# Side-chain changes in a minibinder against beta-galactosidase subunit beta

The target was beta-galactosidase subunit beta from Bacteria candidate phyla, possibly a single domain of it.

Target sequence: MIFDYIKNMDKYKNLNPRFEKAFAFIQTADLENLPVGKHMIEGDDIYASVTKYKTKTEGYLEAHVKYIDIQLITKGIEQIGFFGLEDQEIRDHYDDEKDIAFYFGDCEHLILQPGLFAIFFPKDLHKPGISVYSPVEVKKIVVKVRV

Starting binder: MTKEEALKFGLEIAEEFGLNKEEFLNFLEPFEDADLLYEYLKEFKSYLEQKRKEGFKVVPEKDKVAKTPEGNAYKVSFEKNGKVKGKLEFILQ

Predicted structure:
Amino acid sequence: MIFDYIKNMDKYKNLNPRFEKAFAFIQTADLENLPVGKHMIEGDDIYASVTKYKTKTEGYLEAHVKYIDIQLITKGIEQIGFFGLEDQEIRDHYDDEKDIAFYFGDCEHLILQPGLFAIFFPKDLHKPGISVYSPVEVKKIVVKVRV
Amino acid sequence: MTKEEALKFGLEIAEEFGLNKEEFLNFLEPFEDADLLYEYLKEFKSYLEQKRKEGFKVVPEKDKVAKTPEGNAYKVSFEKNGKVKGKLEFILQ
């Protein structure tokens, strides 16, 4: 997994052939004013999901098979739990339509704030949207990039 | 703000961008939080204005209202030179 400042993201550009276009969107779009919903950037190969929610105290580790997650927020603060996927107990089996599975297990945590981003590859379990101190509103952008 | 004020703002957006007013109103009406609806509509309007400045035509899709796992969606395309260049599924959650 990757966790860095958005200003440094170009150093990861060559890790996937679609990252150049995905990063260009993040660097040039008016992210604070993106409407909630799904934004098609390059067919089904690159899209952005924009959501607003309150952080919560509990969650589960998730993984995706078809897409890489590029996660950032424009408002608020959250913890994201993370760990390498290996042999964790499955909580919810892979759902092909939603591209998601859920797992039990221990994790480390990062704190996501405006100006930071994280990349979760298919082997990177992540538990997003967790409160740091108390529930707060978050505006989240997840750019999904096909493997 | 009141629900009626938020809906009136939504209808102004529909008029400005050539959306069907009745269909857009029906899309907005089930969403109960007026202040949050107004916030979503401001972002939507600003985005459509930006797309128009970039030379895109804002076009409601044929199947413009859809249920999704995330909520009801209102779909628009952004066209330039007769070709679709982008799409937005505007989703109220």

All structures and binding effects described here were predicted by a model, and none was measured in an experiment.

## Step 1: E39->L

E39->L, in the binder's third helix, ranked lower than the starting design, which remained the incumbent, or best design so far. Neither the glutamate nor the leucine held a steady contact with the target, so direct contacts did not explain the loss. Removing a negative charge in the neighborhood of target K52 may have weakened a longer-range attraction.

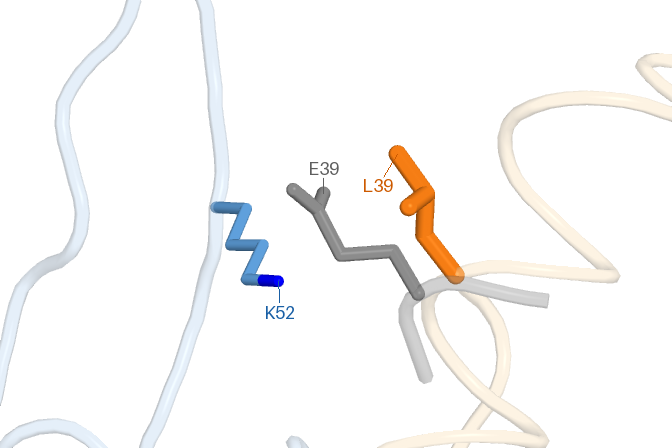
Binder change E39->L with target K52, showing the old side chain in gray, the new one in orange and the target in blue. Only one of the repeated predictions is pictured each time, with dashes for its possible hydrogen bonds; the text goes by what most predictions agree on, which may be fewer bonds.

## Step 2: L88->Y

Predicted binding improved with L88->Y, in the binder's fourth strand. The leucine had rested against target H39 alone. Tyrosine kept that contact, extended across target P35, V36 and G37, and hydrogen-bonded to the backbone of V36. A broad ring tipped with a hydroxyl can cover a surface while engaging an exposed backbone group, which probably outweighed the loss of a salt bridge between binder E43 and target K139. Y88 was carried forward.

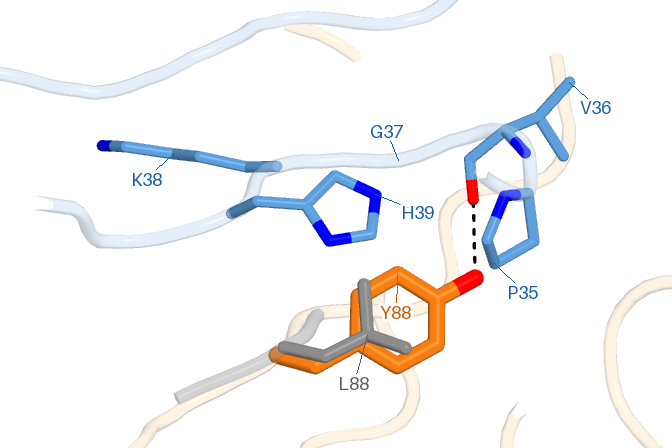
Binder change L88->Y with target P35, V36, G37, K38 and H39.

## Step 3: Y40->N

Y40->N, in the third helix, came out ahead in the prediction and joined Y88 in the incumbent. Like the tyrosine, asparagine lay against target V36, but it added a hydrogen bond to target K52. Binder E43 also recovered its salt bridge with target K139. A compact amide seemed a better neighbor for the lysine than a large ring, perhaps also leaving E43 room to settle.

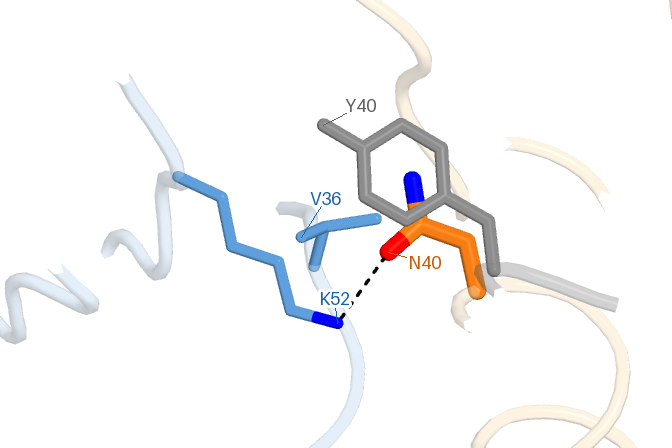
Binder change Y40->N with target V36 and K52.

## Step 4: P69->K

The calculation strongly disfavored P69->K, in a binder loop, and the proline stayed. It had touched target K98, whereas the lysine found no lasting partner. Binder N40 lost its contacts with target V36 and K52, and binder E43 came off target P35. New contacts from binder Q93 to target V36 and the K52 backbone did not compensate. Such scattered effects suggested a shifted pose, possibly because proline's rigid ring had been shaping the loop.

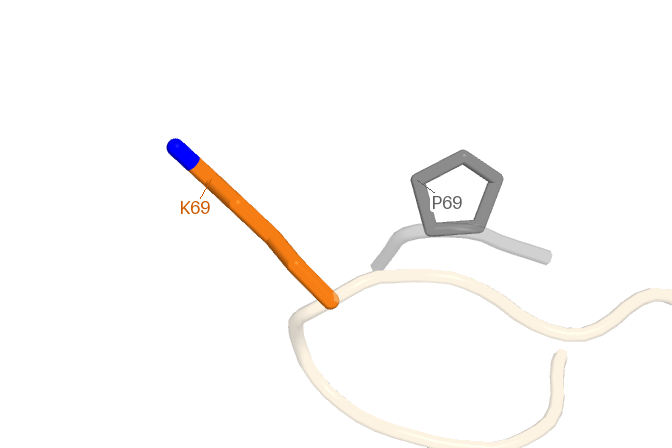
Binder change P69->K, with the old binder superimposed on the new pose and no target residue near enough to draw.

## Step 5: E43->L

E43->L, in the third helix, ranked far lower and was discarded. The glutamate had lain against target P35 while forming salt bridges with target K52 and K139. With leucine, the model could not place the binder with confidence, so no new contacts could be read. Leucine cannot pair with a lysine's charge, and losing that pairing was the likely cause.

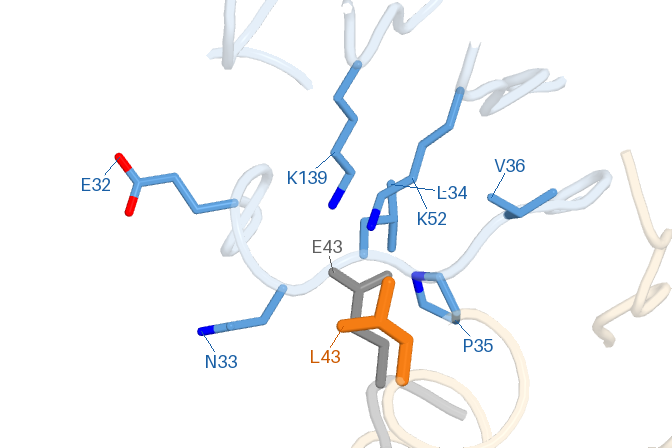
Binder change E43->L with target E32, N33, L34, P35, V36, K52 and K139.

## Step 6: L19->F

The calculation favored L19->F, in a binder loop, and the incumbent now carried F19, N40 and Y88. Neither residue at this position touched the target consistently, leaving the gain unexplained by its contacts. The larger ring may have improved packing within the binder, though that was conjecture.

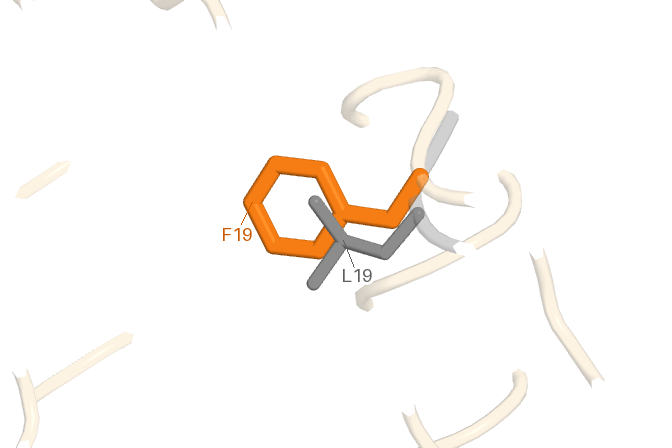
Binder change L19->F, with no target residue near enough to draw.

## Step 7: P69->Y

With P69->Y, predicted binding was greatly reduced, and the incumbent stood. The loop proline, by now resting on target E97, gave way to a tyrosine against target K98. Binder Q93 gained contact with target V36, but binder N40 and F90 both lost it, and N40 no longer hydrogen-bonded to target K52. Two very different replacements had thus disturbed N40, supporting the idea that proline mattered for loop geometry.

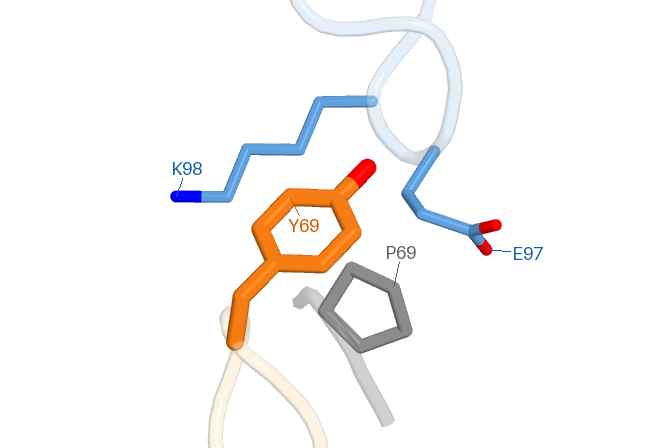
Binder change P69->Y with target E97 and K98.

## Step 8: I91->E

I91->E, in the fourth strand, was expected to hurt and was not kept. Both side chains sat against target G37. Elsewhere, the hydrogen bond from binder Y47 to target H39 disappeared, as did the contact between binder P69 and target E97. Glycine offers no side chain for a carboxylate to pair with, and the branched, nonpolar isoleucine, which favors strands, probably seated this segment better.

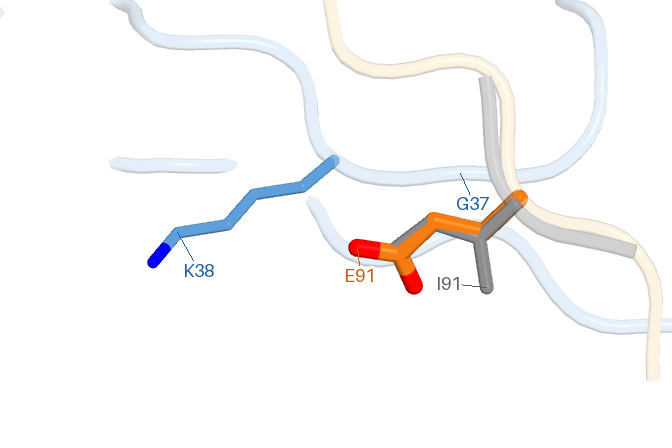
Binder change I91->E with target G37 and K38.

## Step 9: K87->E

K87->E, also in the fourth strand, came out far behind in the prediction, so the lysine remained. Glutamate preserved both the backbone hydrogen bond to target M40 and the packing against that residue. The contacts therefore gave no explanation. Reversing the charge may have upset the electrostatics within the binder or across the interface.

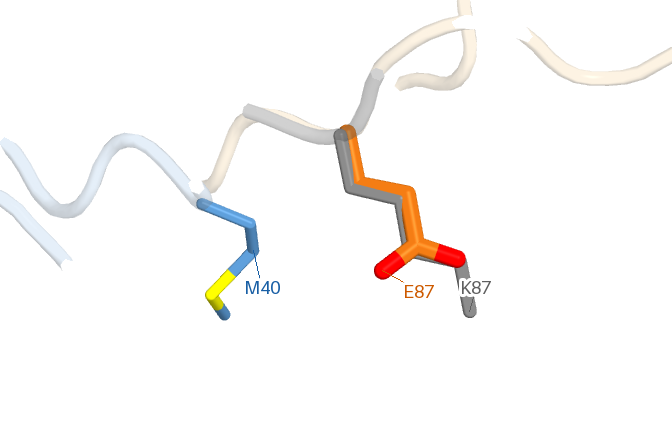
Binder change K87->E with target M40.

## Step 10: E43->I

E43->I was expected to hurt badly and was set aside. Isoleucine only grazed target P35 and could not replace the salt bridges to target K52 and K139. Binder N40 lost target V36 and K52, and binder P69 lost target E97, while binder Q93 picked up V36. As with leucine, a hydrocarbon seemed a poor match for this charged patch.

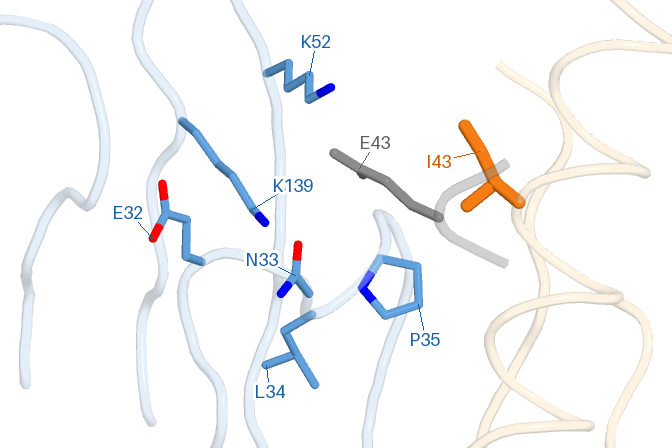
Binder change E43->I with target E32, N33, L34, P35, K52 and K139.

## Step 11: N40->F

N40->F ranked lower, leaving asparagine in the helix. Phenylalanine packed against target V36 and K52 but could not form the amide's hydrogen bond to the lysine. Binder E43 also lost target P35 and K139, and binder Y47 lost its hydrogen bond to target H39. Both aromatics tried here had fared worse than asparagine, suggesting that a small polar group was worth more than added bulk.

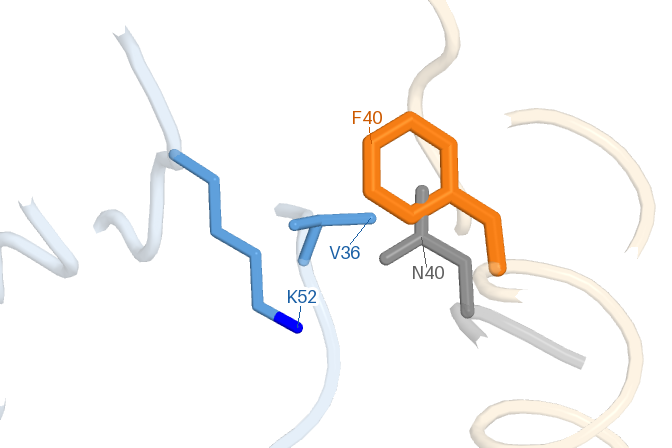
Binder change N40->F with target V36 and K52.

## Step 12: E43->W

The prediction put E43->W far behind the incumbent, which was retained. Where glutamate had met target P35, K52 and K139, tryptophan yielded no reliable arrangement of the complex. Its large ring might have crowded the site, but the missing negative charge was the simpler explanation, shared with the smaller replacements.

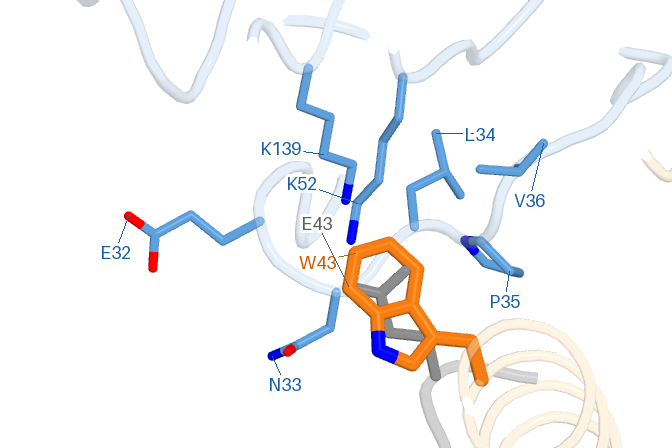
Binder change E43->W with target E32, N33, L34, P35, V36, K52 and K139.

## Step 13: E39->K

Predicted binding fell sharply with E39->K, and the change was dropped. In this incumbent, unlike the starting design, binder E39 formed a salt bridge with target K52. Lysine put a positive charge beside that residue instead. Binder N40 lost target V36 and K52, and binder E43 lost target P35, as binder Q93 gained target V36, T51 and the K52 backbone. Repulsion plausibly explained why reversing this charge cost more than removing it had in step 1, although the backgrounds differed.

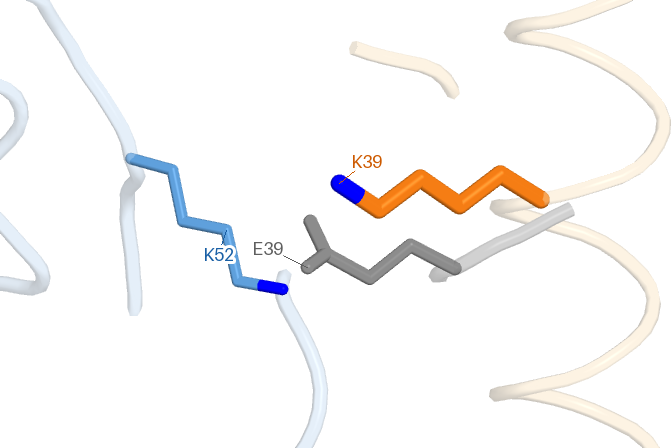
Binder change E39->K with target K52.

## Step 14: E89->M

E89->M, in the fourth strand, left predicted binding essentially unchanged, and the incumbent kept its glutamate. Methionine maintained the backbone hydrogen bond with target K38 and packed against it as before. Since backbone pairing does not require a particular side chain, and either residue can lie along a lysine, the charge here seemed dispensable.

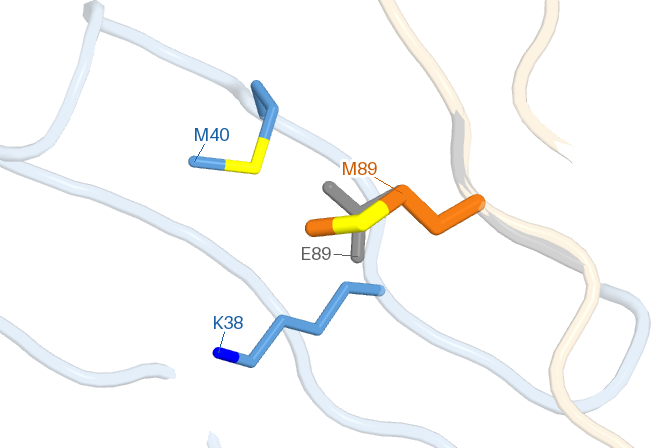
Binder change E89->M with target K38 and M40.

## Step 15: K87->F

K87->F was disfavored by the calculation and was not adopted. The backbone hydrogen bond to target M40 survived, but the packing against M40 was lost, while binder Y88 gained contact with target K38. Packing alone could not account for this position, because glutamate had kept it and fared worse still. The two results were consistent with a preference for positive charge, though no charged partner was evident on the target.

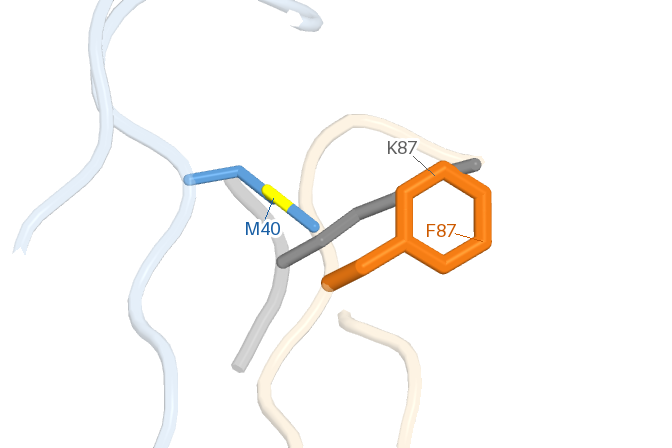
Binder change K87->F with target M40.

## Step 16: E43->K

E43->K ranked far below the incumbent and was rejected. The salt bridges to target K52 and K139 were replaced by a like charge close to K52. Binder N40 again lost target V36 and K52, and binder P69 left target E97, while binder Q93 reached V36 and the K52 backbone. Nonpolar, aromatic and basic replacements had all cost heavily, pointing to the carboxylate as the important feature.

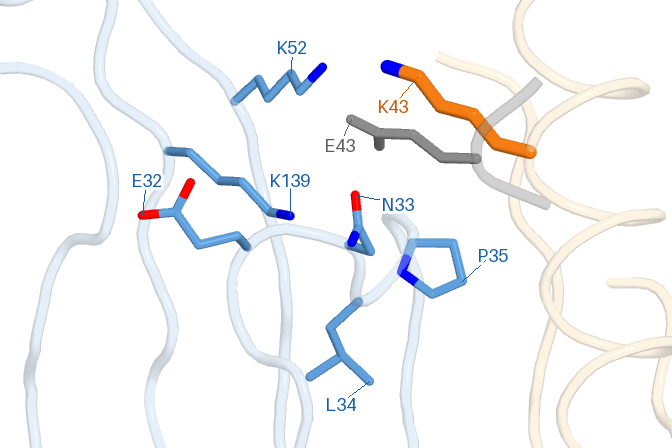
Binder change E43->K with target E32, N33, L34, P35, K52 and K139.

## The resulting design

The best design carried L19->F/Y40->N/L88->Y. It ranked far higher than the starting binder, and its interface was predicted with confidence.

Final binder: MTKEEALKFGLEIAEEFGFNKEEFLNFLEPFEDADLLYENLKEFKSYLEQKRKEGFKVVPEKDKVAKTPEGNAYKVSFEKNGKVKGKYEFILQ

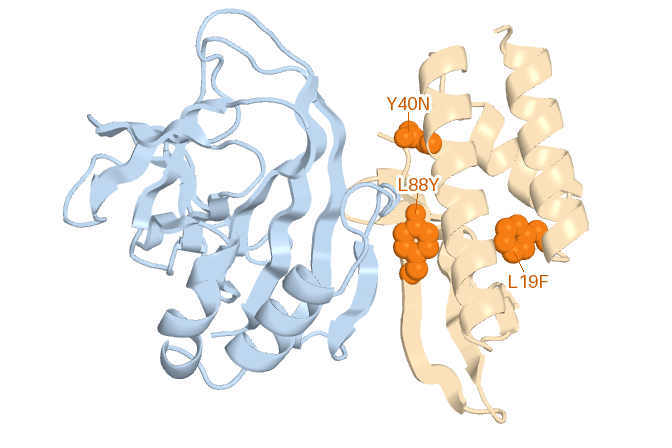
The whole final complex, with the target in pale blue, the binder in pale orange and the changed side chains F19, N40 and Y88 as orange spheres.

## What the target wanted from a binder

The predictions favored a helix presenting acidic and polar groups to the target's lysines: binder E43 to K52 and K139, and binder E39 and the small amide of N40 to K52. On the same helix, binder Y47, which was never varied, covered target L34, P35 and H39.

They also favored a strand paired with the target's backbone, binder K87 with M40 and binder E89 with K38. Position 87 preferred lysine, whereas 89 tolerated methionine. Binder Y88 supplied a ring and hydroxyl over target P35 to H39, with nonpolar binder F90 and I91 against target V36 and G37. In the binder's loops, proline was preferred at 69 and phenylalanine at 19.

On the binder, the calculations argued against losing the acid at 39 or 43, aromatic bulk at 40, glutamate at 87 or 91, phenylalanine at 87, and replacing P69.